A nanobody against a bacterial core-binding domain

The starting design was a nanobody modelled against the helices and adjoining loops of a bacterial core-binding (CB) domain-containing protein.

Target: MRAFRSDVLGFDAWCRGRGEQTVPARPEAIAAFLKDRGEKGAAPTWLARRKASLAKLHRLCRLPDPTVDDLVKLTLAALRREKGVAQKQAQP

Starting nanobody: QVQLQESGGGLVQAGGSLRLSCVASGRSARPAVVVWFRQAPGKERKFVAAIIFTLIYYAESVKGRFTISRDNAKNTVHLQMNSLKPEDTAVYYCHSLLDETDPEYWGKGTQVTVSS

All structures and binding effects here came from computation, not measurement. Residues are numbered sequentially along each chain, without an antibody scheme.

In the nanobody's CDR2 loop, I52 lay against target L57, F53 against target F4 and R5, and L55 against target L9 and D12. Y57 covered target T22 and V23 and hydrogen-bonded to D12. Framework F37, F47 and W106 met the target's C61 to L63 stretch. In CDR3, L97 touched target L60, E100 touched target K56, and E104 formed a salt bridge with target R62. Each mutant was made from the best nanobody so far, its parent.

1. Against the target, the V33->I, Y57->F, L98->D mutant was predicted to perform better than the parent. F57 still covered target T22 and V23 without the hydrogen bond to D12, suggesting that bond was dispensable. I33 in CDR1 now grazed target F4 and L60, D98 grazed target M1, and binder K63 hydrogen-bonded to target Q21. All three substitutions were carried forward.

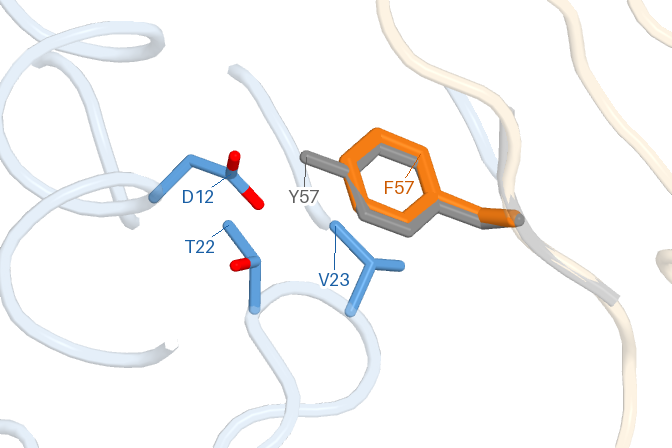
Y57->F beside target D12, T22 and V23, with the old side chain gray, the new one orange and target residues blue. Each close-up shows one of several predicted models, with close polar atoms joined by dashes; only those that persist from model to model count as bonds in the text.

2. Under L55->T and F57->K, predicted binding was far worse. The mutant could not be placed reliably. Polar side chains may have been poor replacements for the hydrophobic ones covering target L9, T22 and V23.

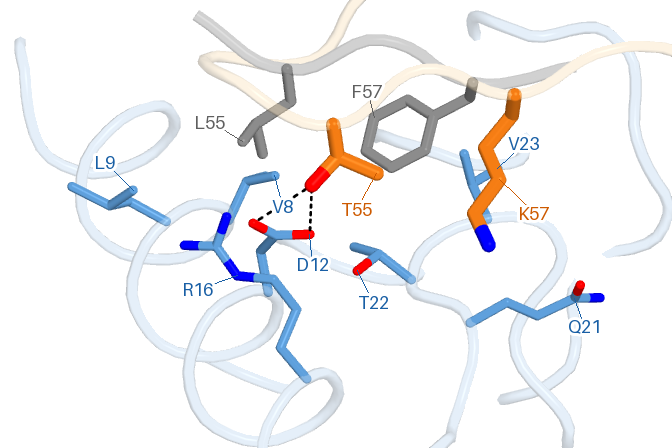
L55->T and F57->K near target L9, D12, T22 and V23.

3. The L97->V, D99->E mutant's affinity was estimated to be higher than the parent's. The smaller V97 still met target L60. Where D99 had rested on target M1, the longer E99 formed a salt bridge with target R5. Binder D102 also paired with target K56, and I33 settled onto target L60. This became the parent.

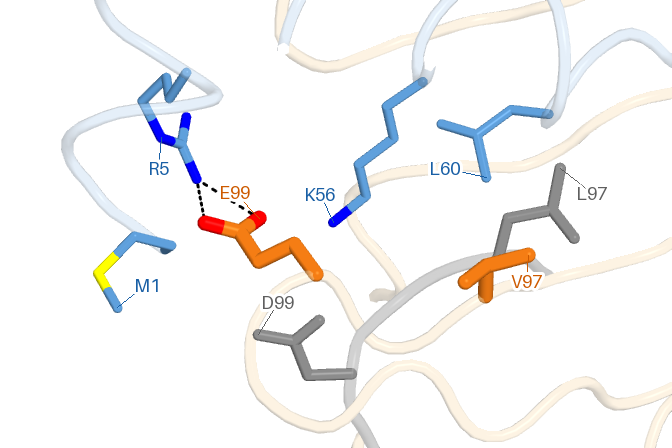
D99->E and L97->V with target M1, R5, K56 and L60.

4. Next came I33->D and E99->D, and predicted affinity worsened. Position 33 lost its hold on target L60, plausibly because a carboxylate suits a leucine surface poorly. Position 99 traded its salt bridge with target R5 for one with K56, which binder D102 no longer reached.

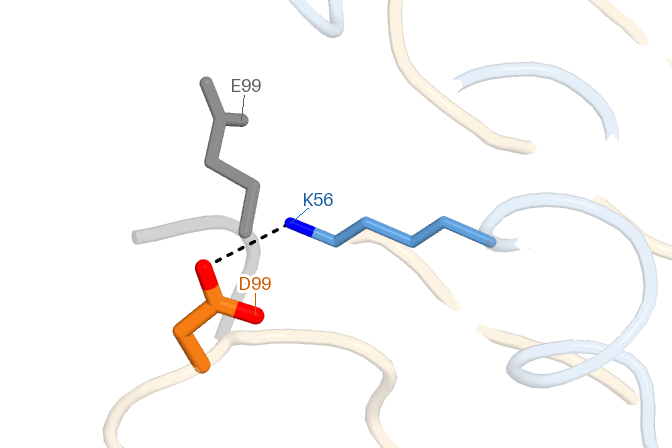
E99->D with target K56, the parent laid onto the mutant's pose.

5. The I52->L, F53->E mutant was predicted to perform far worse than the parent. The nanobody shifted: position 52 moved from target L57 to C61, and position 53 left target F4, R5 and V8 for M1. Binder E99 and D102 lost their salt bridges. Glutamate probably could not replace a ring's broad packing, though neither substitution was tested alone.

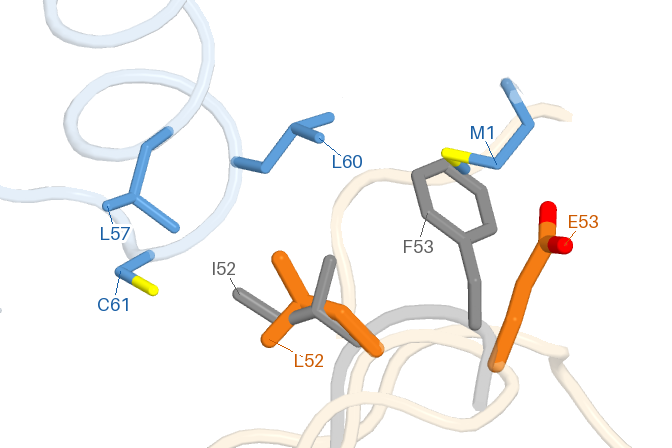
F53->E and I52->L with target M1, L57, L60 and C61, the parent laid onto the mutant's pose.

6. Under A32->P, F57->Y and E99->D, computed binding was far worse. Y57 regained the hydrogen bond to target D12, but D99 rested on target M1 in place of the salt bridge to R5. Position 32 lost a faint touch on target R5, and neighbouring I33 came off target L60. The restored bond apparently did not compensate.

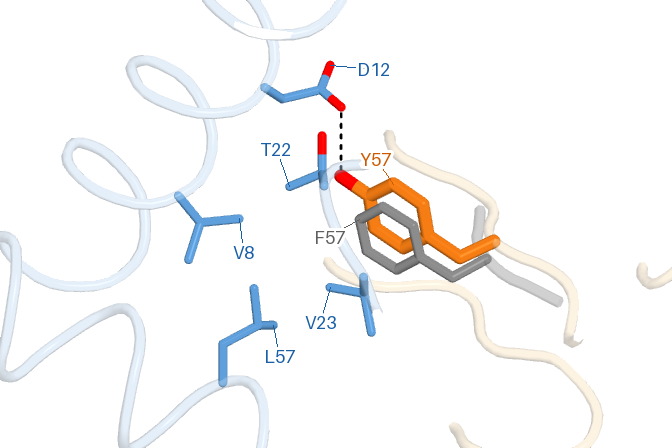
F57->Y beside target D12, T22 and V23.

7. The E99->Y, D102->L mutant's affinity was estimated to be lower than the parent's. The salt bridges to target R5 and K56 disappeared. Y99 lay against target F4 and made a backbone hydrogen bond with K56, while L102 only brushed target K56 and L60. This basic patch seemed to prefer acidic partners.

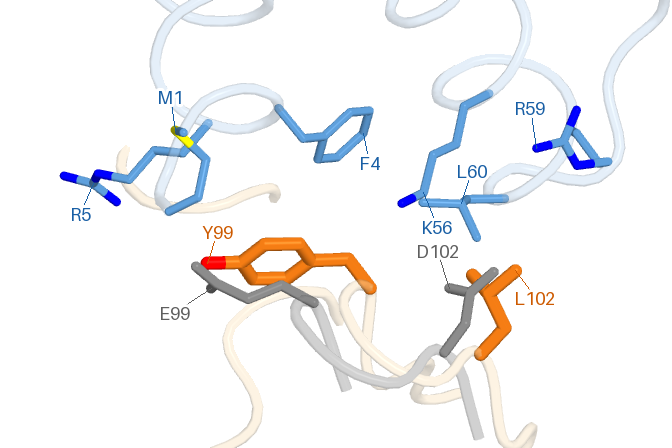
E99->Y and D102->L with target F4, R5, K56 and L60.

8. With I52->Y, L55->D and F57->W, predicted affinity fell sharply. Position 52 left target L57 for F4 and R5, D55 kept only a slight touch on target L9, and W57 hydrogen-bonded to target D12 but left V23. The pose shifted, and binder F53 lost target F4 and V8. The larger rings may have crowded CDR2, and target D12 may have repelled the aspartate.

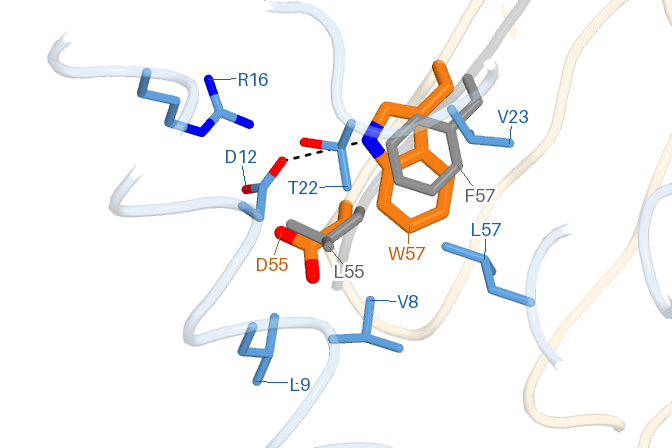
F57->W and L55->D near target V8, L9, D12, T22 and V23.

9. The F53->L, L55->H mutant was predicted to perform far worse than the parent. In a shifted pose, position 53 exchanged target F4, R5 and V8 for L9. H55 left target L9, hydrogen-bonding to D12 and touching R16, while binder E99 lost its pairing with target R5. A new polar contact again seemed a poor exchange for the parent's packing.

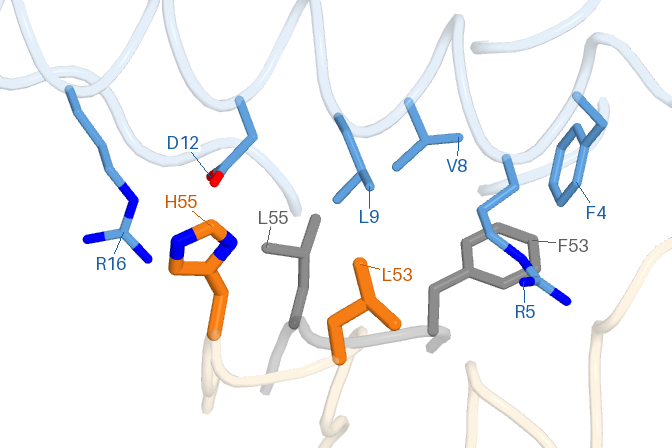
L55->H and F53->L with target F4, R5, V8, L9, D12 and R16.

10. Under I52->K and D102->E, modelled binding was far worse. No dependable pose emerged, so the new contacts were unknown. E102 kept the charge that had paired with target K56, whereas K52 put a charge where isoleucine had met target L57, perhaps the harder change to tolerate.

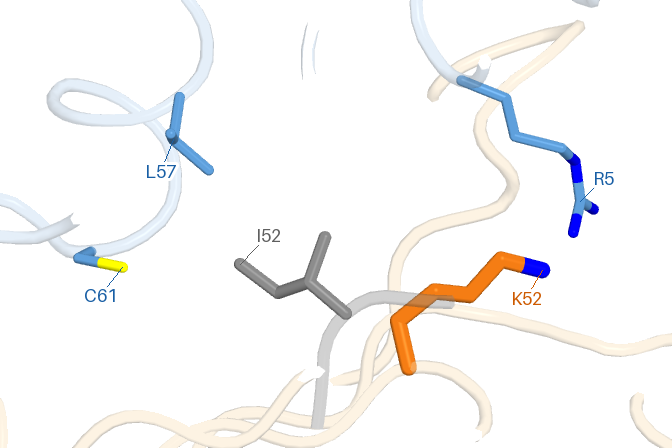
I52->K with target R5, L57 and C61, the mutant laid onto the parent's pose.

11. The F53->N, T54->S, E100->D mutant's affinity was estimated to be lower than the parent's. N53 hydrogen-bonded to target R5 but gave up the ring's packing across F4, R5 and V8, a likely cost. Positions 54 and 100 lost faint contacts with target L9 and M1, respectively. Binder I52 also left target L57, and D102 left target K56.

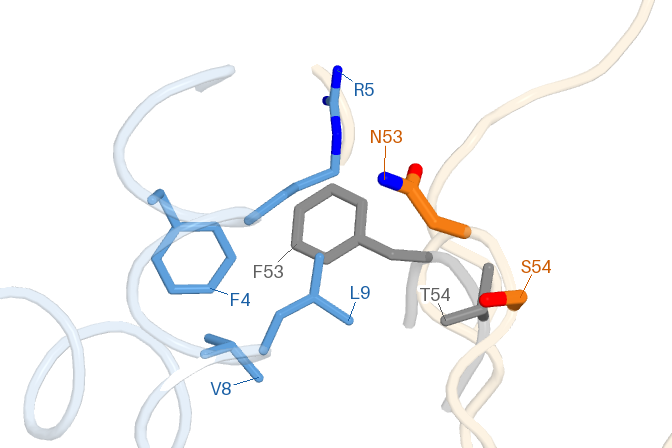
F53->N and T54->S beside target F4, R5, V8 and L9.

12. Then came V35->L and F57->W, and predicted affinity dropped steeply. Position 35 went from grazing target L60 to resting on C61. W57 kept target T22 and V23 and added L57, which binder I52 lost. Binder F47 came off target L63, and F53 off target V8, suggesting that added bulk displaced useful neighbours.

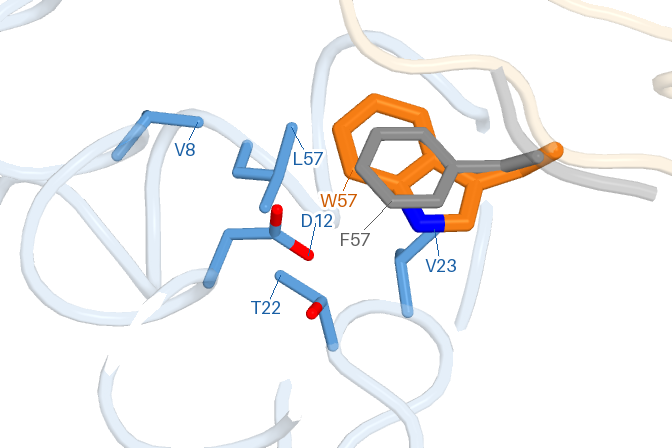
F57->W near target T22, V23 and L57.

13. Against the target, the S28->N, V97->E, P103->A mutant was predicted to perform better than the parent. E97 kept valine's contact with target L60 and added a salt bridge to R59, as glutamate's carbon stem and charged tip allow. Binder K63 lost its bond to target Q21. Positions 28 and 103 had no stable contact before or after, but could have contributed through loop shape. All three substitutions were kept.

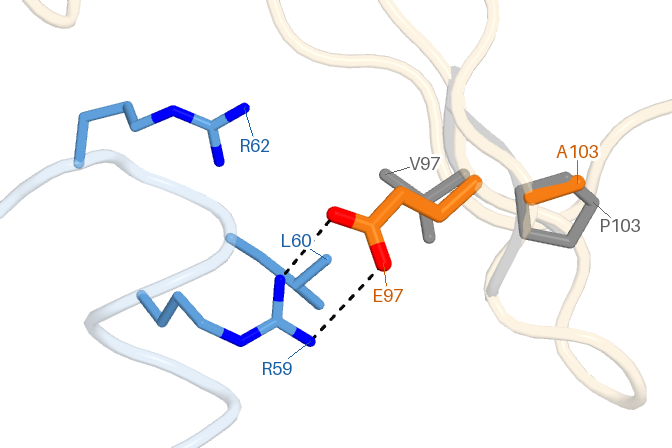
V97->E and P103->A with target R59, L60 and R62.

14. Under P31->E, I33->Y and F57->Y, computed binding was worse. E31 only brushed target R5, which lost its salt bridge with binder E99. Y33 added target F4 to the L60 contact, and Y57 moved off target T22 to cover V23, P24 and L63. Binder L55 left target L9, so the larger side chains seemed to rearrange the existing fit.

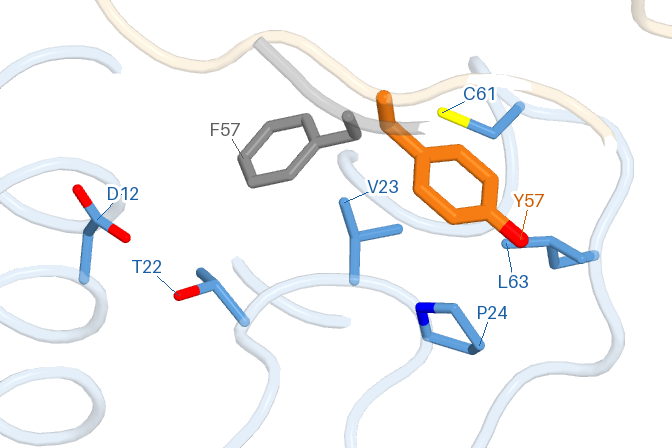
F57->Y beside target T22, V23, P24 and L63.

15. The I33->R, L55->D, F57->Y mutant's affinity was estimated to be far lower than the parent's. Its placement was too uncertain to read contacts from. Charges at positions that had covered target L60 and L9 were a plausible cause.

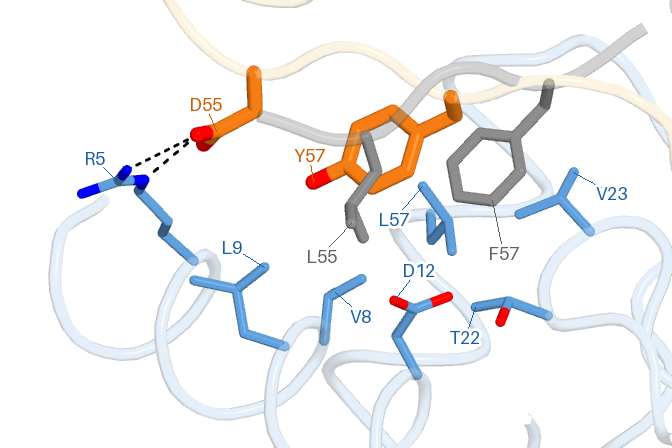
F57->Y and L55->D near target L9, D12, T22 and V23.

16. With I33->K, I52->D and F53->P, predicted affinity worsened greatly. Again there was no trustworthy pose. Charged residues replaced the isoleucines facing target L60 and L57, while proline removed the ring over target F4, R5 and V8 and may have distorted CDR2.

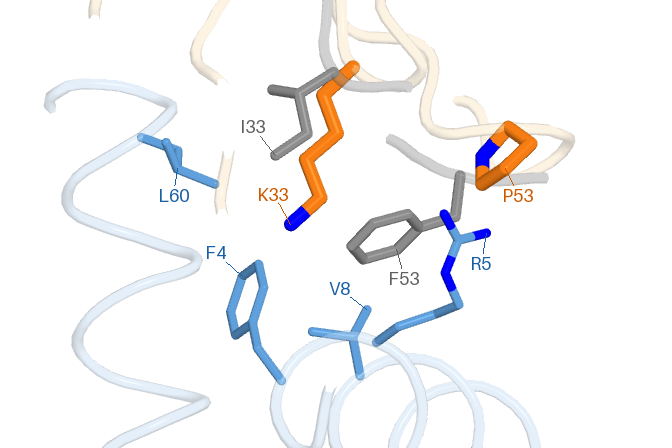
I33->K and F53->P with target F4, R5, V8 and L60, the mutant laid onto the parent's pose.

The best design was mutant 13, which had a confidently modelled interface and was predicted to bind far better than the start. Altogether it carried S28->N, V33->I, Y57->F, L97->E, L98->D, D99->E and P103->A.

Final nanobody: QVQLQESGGGLVQAGGSLRLSCVASGRNARPAIVVWFRQAPGKERKFVAAIIFTLIFYAESVKGRFTISRDNAKNTVHLQMNSLKPEDTAVYYCHSEDEETDAEYWGKGTQVTVSS

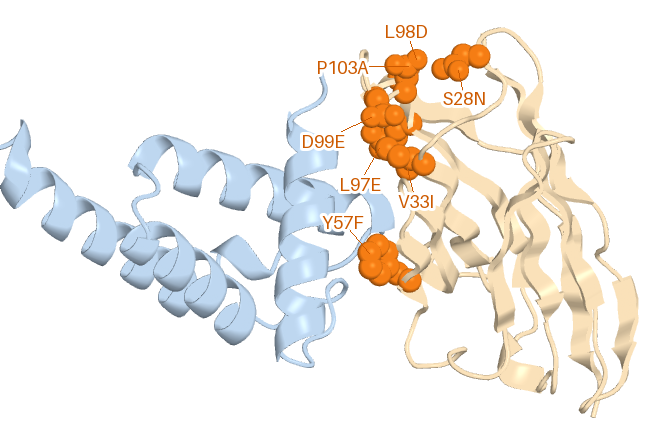
The final complex, with the target pale blue, the binder pale orange and side chains that differ from the start as orange spheres.

Substitutions always came in groups, so preferences at single positions are inferences. The predictions favored a closely fitted hydrophobic centre: I33 on target L60, I52 on target L57, F53 across target F4, R5 and V8, L55 on target L9 and D12, and F57 on target T22 and V23. Framework F37 and F47, never varied, covered target C61 to L63.

Beside that centre, they favored an acidic CDR3 facing the target's basic residues: E97 with target R59, E99 with target R2 and R5, D102 with target K56, and the unvaried E104 with target R62. Length seemed to matter at position 99, where aspartate never made the salt bridge to target R5.

The predictions disfavored designs that put charged or polar side chains at binder positions 33, 52, 53, 55 or 57, enlarged the central residues, or gained a hydrogen bond to target D12 while losing packing and salt bridges elsewhere.